Engineer: The target is a transposase IS200-like domain-containing protein from Pseudomonadota: MTNYRDNRVPGGTFFFTVRLLDRDSTLLTDHFSAFGEAMRQARVRKPFHVDAWVVLPDHAHAIWTLPPGDHDCASRWRAVKIAFSKALHKACLPGGAKAKGDAGTGDGTIWERHYRDYRVGDDEEYSSLIDYVHSNPMRHGFCQHPAEWPWSSLHRFVAAGFTPPARPLAPPPWMRPANQPTRKIRRQTTF

The starting nanobody, numbered sequentially along its chain, is: QVQLVETGGGLVQPGGSLRLSCAASGFSLSPAPMGWARQVPGKGLEWVSYIAVLGRTDYQSSVKGRFTISRDNAKSTVYLQMNSLKPEDTAVYYCARVQFYYTDSGTTLRADYWGQGTQVTVSS

Computed backbone of the complex, before any changes:
Amino acid sequence: MTNYRDNRVPGGTFFFTVRLLDRDSTLLTDHFSAFGEAMRQARVRKPFHVDAWVVLPDHAHAIWTLPPGDHDCASRWRAVKIAFSKALHKACLPGGAKAKGDAGTGDGTIWERHYRDYRVGDDEEYSSLIDYVHSNPMRHGFCQHPAEWPWSSLHRFVAAGFTPPARPLAPPPWMRPANQPTRKIRRQTTF
Amino acid sequence: QVQLVETGGGLVQPGGSLRLSCAASGFSLSPAPMGWARQVPGKGLEWVSYIAVLGRTDYQSSVKGRFTISRDNAKSTVYLQMNSLKPEDTAVYYCARVQFYYTDSGTTLRADYWGQGTQVTVSS
């Protein structure tokens, strides 16, 4: 259940999930350079800080901090989604769409209509969400160690001396559907 | 539809070499860890090697130093170079798309898709 949280806090820090409609898609990782360029274009036009990110084949997670006086996450994500879809269309790639008016509408869109957002409330929650972001490819079974995933801000954190999470983290309670069990996770190499 | 098709098997003398190829279709190879397993006559299925997304590899101890797994994402192909082949390497070799699972005992490597297999026979 999406609970109320005032996401119009100027200068706030927010956690996001964006998804492609096709849950079997690999477009985001296949065309990561186009997604990165869409992000760069959006940041030039309307600045924001990217605290952490991870790109999976069919979805992405990000933590952003908006400038003082600004709380407009929606227009920023709209710009990113449009630019990515346009880049795919220009290259005649699967899932491409025309830039104008295609985000969240019509037959040409590849994106789920809405993004998921959550305002980060304190430093402990911030640190936990960064670890969740970086460990998410492990949770999905794509790698044994988060440094094995190329499409991640983890590499910047490791270069800066931070220790990566050793195991996949469960989603925070506010992200989970009701009644889903929490699993304990242990680590062992089968080879 | 996900498909994995192995080729390159055959009959070879001890000490010889073979290169197996696995053509992948229906999914992008780029974000996928991949592996080779084999069915040795009189034994169960056993893992031979895997290759991670960034190219880290691991091998069963009996083939380490003789076998090399590699991938070419642009050609959607995984390879197993097998050198210094022994009669004990005689098996049906399978390509697999793999996932890592965390359990109480640690990390388990499991296949979510298998190829049809290619026969390798090492005999005089």

Analyst: The structures and binding changes all come from a computational model assessing predicted interfaces, not from measurement.

Engineer: What does T to K at position 107, in the binder's CDR3, do?

Analyst: It is predicted to be strongly deleterious. T107 rests against target Q144, whereas the lysine variant cannot be placed on the target with confidence. A long, charged side chain may fit poorly where compact threonine sits. The starting design remains the parent.

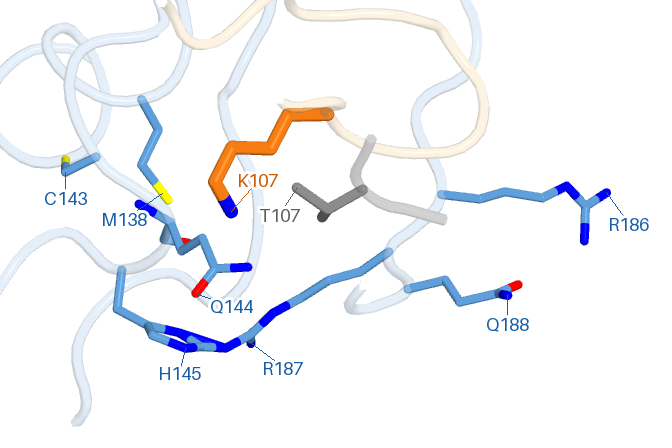
T to K at position 107, overlaid on the parent's pose near target Q144 and R186, with the old side chain gray, the new orange and target residues blue. In every panel, a dashed line is a polar contact in that particular model; the discussion ignores those that don't recur across predictions.

Engineer: And F to L at position 100, in the same loop?

Analyst: That is also predicted to be strongly deleterious. F100 makes a backbone hydrogen bond with target G141 and lies along F142, C143 and Q144. With leucine, no reliable pose emerges, which suggests that this target loop needs a broad aromatic surface against it.

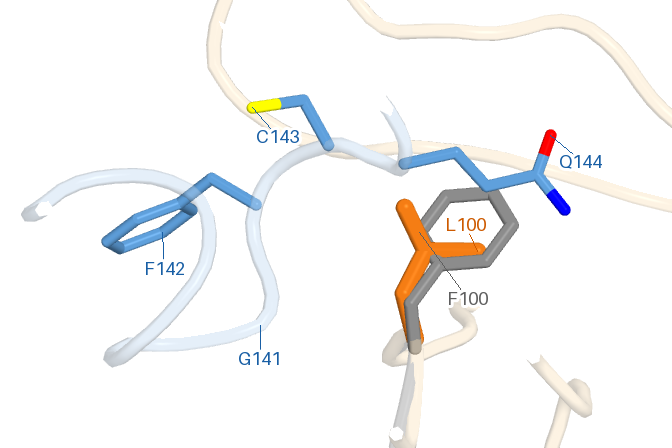
F to L at position 100, overlaid on the parent's pose beside target G141 to Q144.

Engineer: What about D to L at position 104 of CDR3?

Analyst: The prediction is a severely deleterious change. D104 has no consistent partner on the target, yet the variant's placement becomes uncertain. The contacts do not explain this.

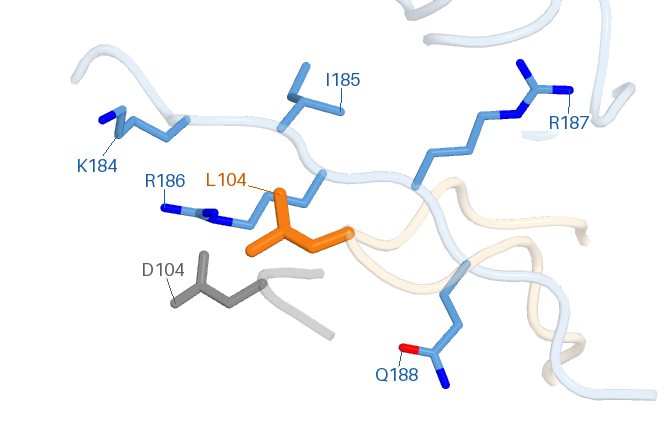
D to L at position 104, overlaid on the parent's pose near target K184 to Q188.

Engineer: How does G to N at position 106, also in CDR3, fare?

Analyst: It is predicted to be beneficial, and this variant becomes the parent. Glycine has no stable contact, and asparagine only grazes target R167. Nearby, though, binder Y102 gains a hydrogen bond to the backbone of target C143, and the backbone of binder T103 gains one to R167. Replacing flexible glycine may settle the loop into a useful shape.

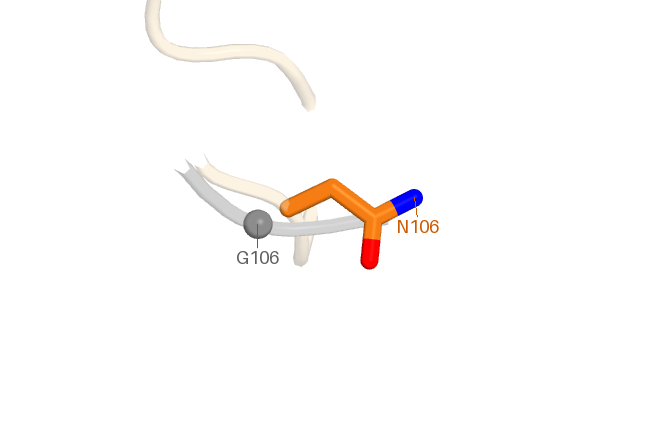
G to N at position 106, with the earlier binder overlaid on the variant's pose.

Engineer: Further along CDR3, what comes of A to L at position 111?

Analyst: This edit is predicted to be beneficial and is carried forward. Alanine just brushes target Q188 and T189, while leucine packs against F191 and forms a backbone hydrogen bond with T189. Binder L109 and Y113 gain backbone bonds with target F191 and R187, respectively, and binder D112 bonds to Q188. The pattern suggests that CDR3 pairs with the target's terminal strand, helped by leucine's larger hydrophobic surface.

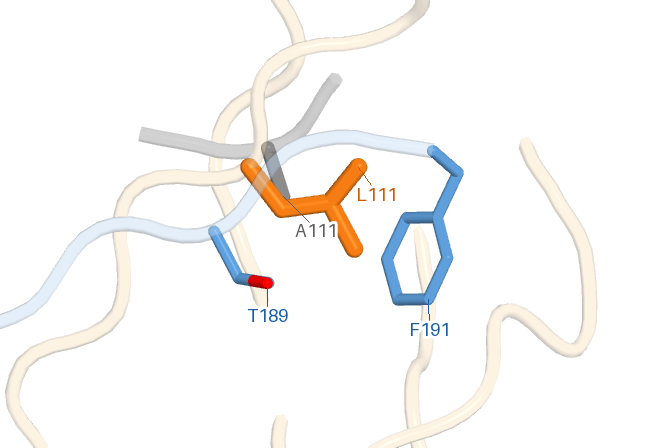
A to L at position 111, beside target T189 and F191.

Engineer: What happens with Y to R at position 113, at the end of CDR3?

Analyst: It is predicted to be deleterious, so the parent stays. Y113 lies against target R187 and Q188 and has that backbone bond to R187; arginine hardly reaches R187. Hydrogen bonds from binder D112 to target Q188 and from binder W114 to R187 also disappear. Positive charge may be unwelcome so close to target R187.

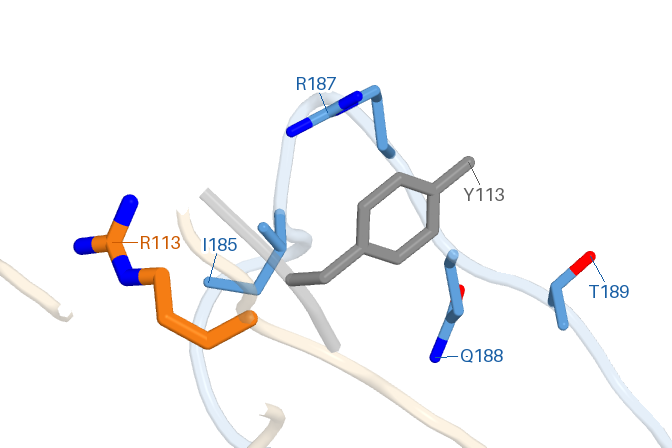
Y to R at position 113, near target R187, Q188 and T189.

Engineer: And Y to F at position 102, in CDR3?

Analyst: Removing the hydroxyl is predicted to be beneficial, and F102 joins the parent. The ring keeps its contacts with target M138, R167 and P168 and adds Q144. The hydrogen bond to target C143 goes, as does one from binder R56 to Q144. I infer that ring packing matters more at this site than those bonds do.

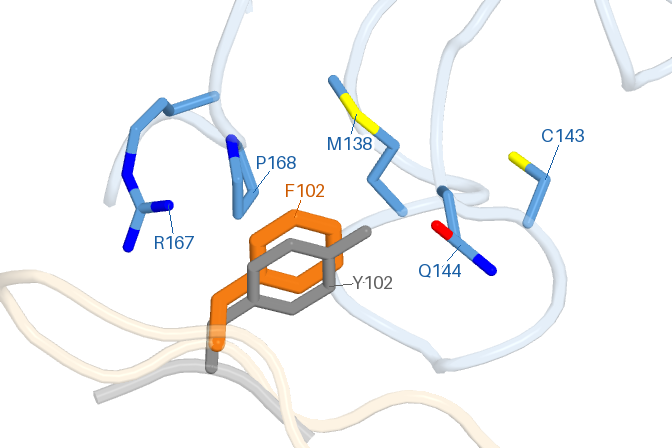
Y to F at position 102, among target M138, C143, Q144, R167 and P168.

Engineer: What does Q to R at position 99, early in CDR3, do?

Analyst: The variant is predicted to be beneficial and takes over as parent. Glutamine only skims target H140, G141 and R183, whereas arginine settles against G141 and F142. Binder R56 also gains packing with target E148. No salt bridge appears for R99, so its reach may count for more than its charge.

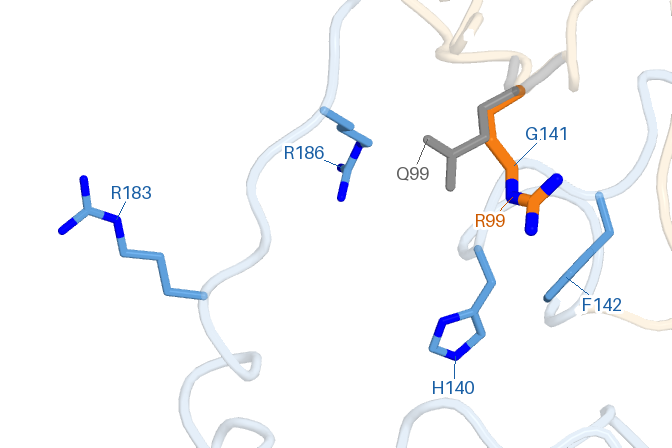
Q to R at position 99, near target H140, G141, F142 and R183.

Engineer: Next door, how about F to W at position 100?

Analyst: That is predicted to be neutral, and the parent keeps phenylalanine. Tryptophan preserves the backbone bond with target G141 and covers F142 through Q144, though it no longer packs against G141. Binder N106 gains a backbone bond to target R167, while binder T107 loses contact with Q144. Either aromatic ring seems to serve where leucine does not.

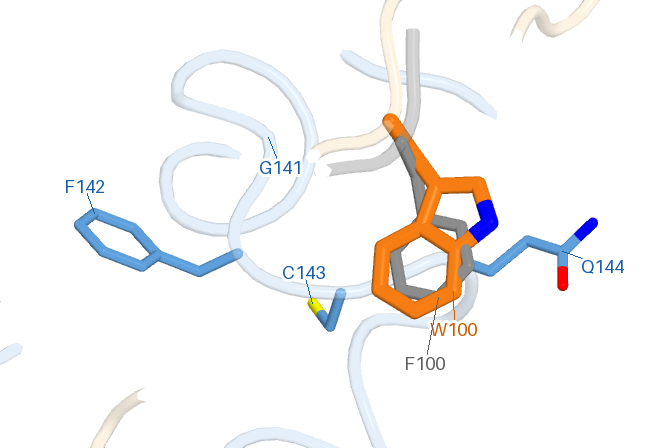
F to W at position 100, alongside target G141 to Q144.

Engineer: Turning to CDR2, what about V to L at position 53?

Analyst: It is predicted to be strongly deleterious. Both side chains touch target W149, P150 and W151, but with leucine, binder L54 loses its packing against P150 and binder R56 its packing against E148. The extra length may push these neighbours away from the target.

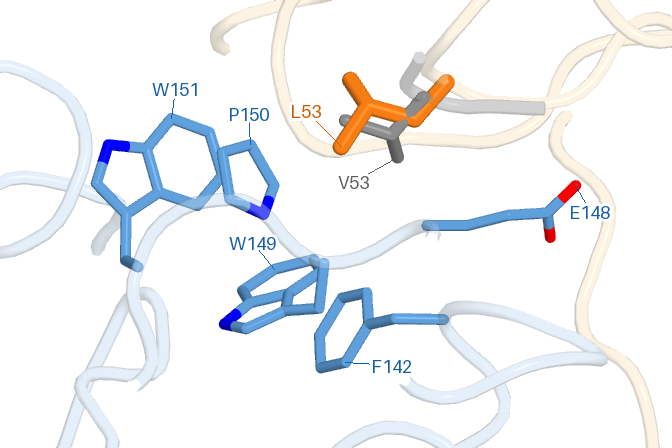
V to L at position 53, near target E148, W149, P150 and W151.

Engineer: And V to T at position 53?

Analyst: Threonine is predicted to be deleterious too, though less so. It retains target P150 and W151 but loses W149. It is close to valine in shape, so the likely cost is a hydroxyl placed against a hydrophobic patch. Valine stays.

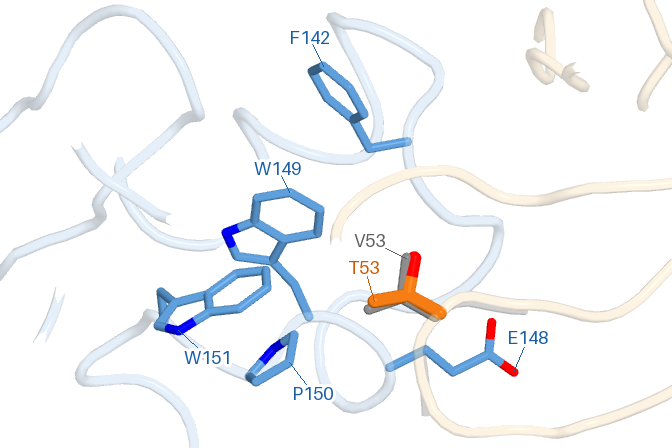
V to T at position 53, near target W149, P150 and W151.

Engineer: Back in CDR3, what follows from T to L at position 108?

Analyst: The predicted effect is neutral, and the edit is not kept. Leucine turns threonine's glancing contact with target T190 and F191 into fuller packing, but binder D112 loses its packing and salt bridge with target R186. These changes may cancel, or both may matter little.

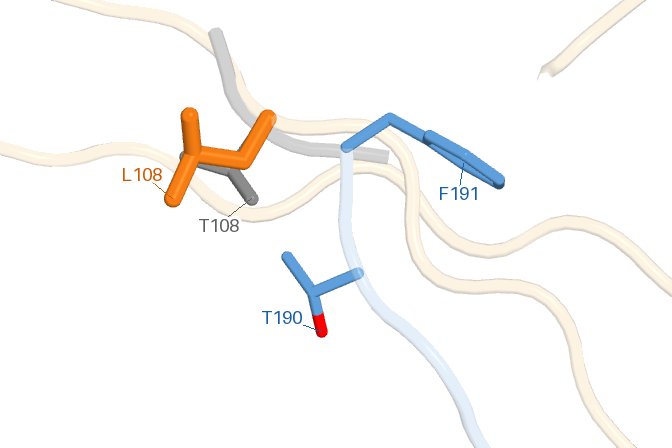
T to L at position 108, beside target T190 and F191.

Engineer: How does R to L at position 56, in CDR2, compare with the parent?

Analyst: It is predicted to be deleterious. Arginine both lies against target E148 and forms a salt bridge with it; leucine keeps only the packing. Binder A52 and L54 pick up contacts with E148, while binder D112 and W114 lose theirs with target R186. The new contacts apparently cannot replace the charge pair.

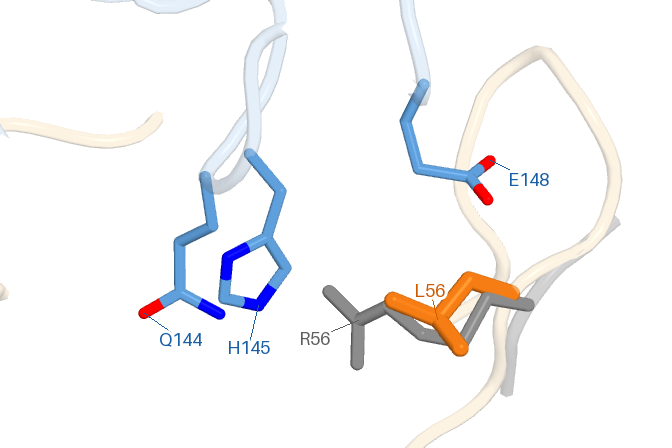
R to L at position 56, near target Q144, H145 and E148.

Engineer: What about R to S at position 56?

Analyst: Serine is predicted to be strongly deleterious, so arginine remains. The short side chain makes no salt bridge and scarcely meets target E148, and binder R99 loses its packing with target G141. Together with the leucine variant, this suggests that both charge and length contribute.

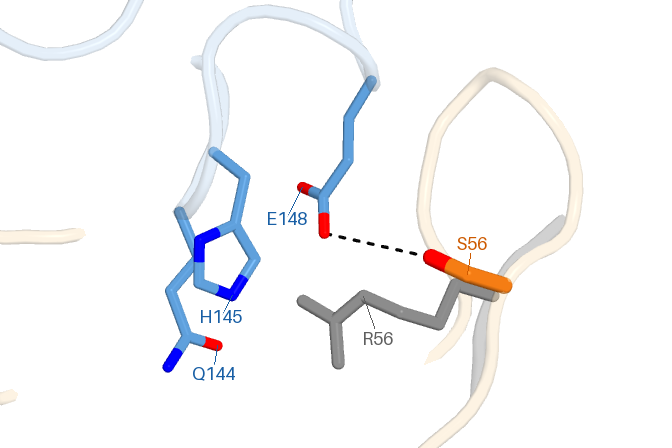
R to S at position 56, near target Q144, H145 and E148.

Engineer: What is the outcome of D to W at position 104, in CDR3?

Analyst: It is predicted to be severely deleterious. In this parent, D104 lightly touches target R167. With tryptophan the binder shifts: W104 packs against the target's M39 and W53 and makes a backbone hydrogen bond to its R156, while binder T107 leaves target Q144. Since leucine also fares badly, a small, polar or acidic residue here may help maintain the loop's shape and placement.

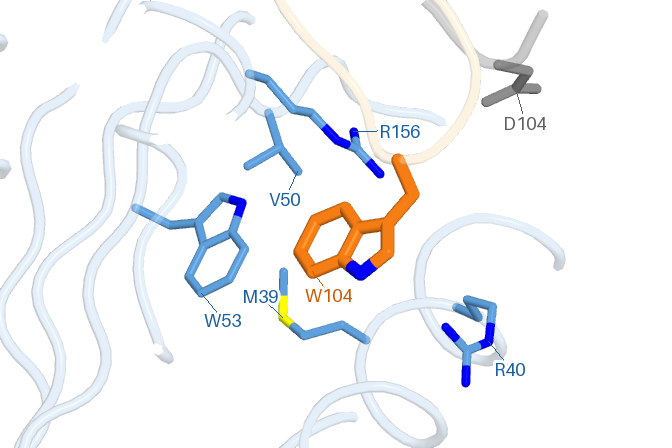
D to W at position 104, with the earlier binder overlaid on the variant's pose near target M39, W53 and R156.

Engineer: And Y to F at position 113?

Analyst: This one is predicted to be neutral, and tyrosine is retained. Phenylalanine has no lasting contact where tyrosine meets target R187 and Q188. Binder D112 loses its salt bridge with target R186, but binder R97 is also no longer near that like charge, which may compensate. As tyrosine's contacts can go at little cost, the earlier arginine penalty more plausibly reflects its charge or the missing ring.

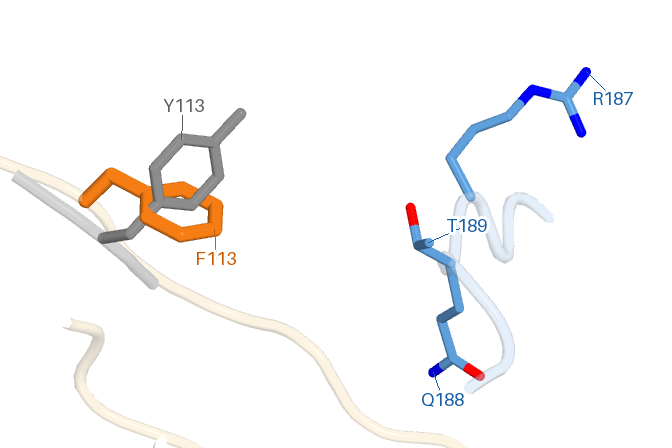
Y to F at position 113, near target R187, Q188 and T189.

Engineer: What does T to S at position 108 do?

Analyst: It too is predicted to be neutral, leaving the parent unchanged. Serine gives up the faint contact with target T190 and F191, and binder D112 and W114 lose contact with target R186. With larger and smaller residues both tolerated, this side chain appears to contribute little.

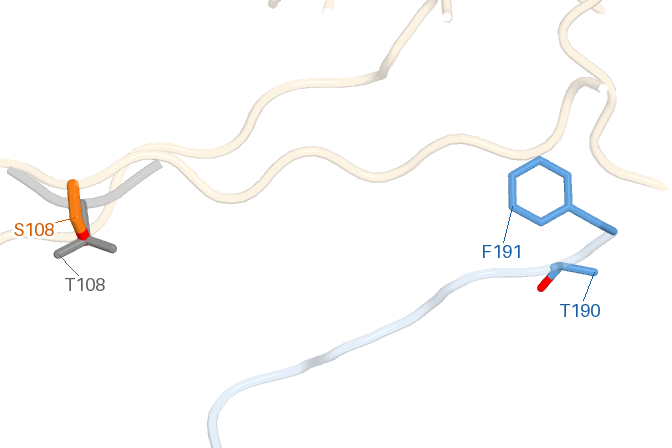
T to S at position 108, beside target T190 and F191.

Engineer: Which design comes out best overall?

Analyst: The one combining G to N at position 106, A to L at position 111, Y to F at position 102 and Q to R at position 99. It has a confidently modelled interface and is predicted to bind far better than the start: QVQLVETGGGLVQPGGSLRLSCAASGFSLSPAPMGWARQVPGKGLEWVSYIAVLGRTDYQSSVKGRFTISRDNAKSTVYLQMNSLKPEDTAVYYCARVRFYFTDSNTTLRLDYWGQGTQVTVSS

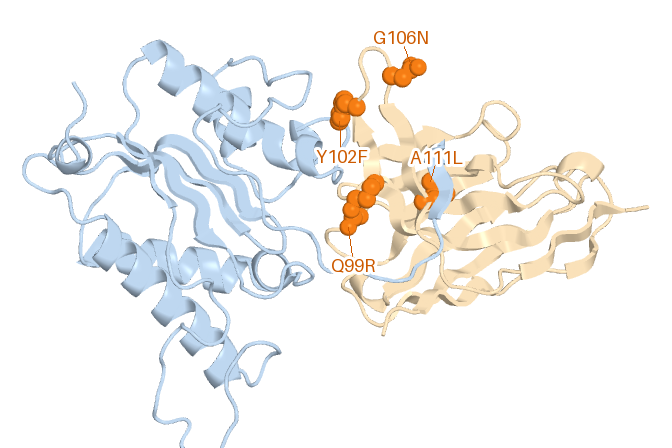
The final complex, with the target pale blue, the binder pale orange and side chains that differ from the start as orange spheres.

Engineer: So what does this target want from a binder?

Analyst: The predictions favor close coverage of the target from M138 to W151. In the binder's CDR3, that means a long arginine at 99, an aromatic ring at 100, phenylalanine over tyrosine at 102 and compact threonine over lysine at 107. In CDR2, they favor small, hydrophobic valine at 53 against target W149 to W151, and arginine at 56 to pair with target E148.

They also favor backbone pairing with target R187 to F191, supported by leucine at binder position 111, and asparagine over glycine at 106, probably for loop shape. Position 108 is tolerant, and 113 accepts tyrosine or phenylalanine. The edits to avoid in the binder are added length or polarity at 53, loss of the charge at 56 or the ring at 100, bulky hydrophobic replacements for D104, and positive charge at 107 or 113.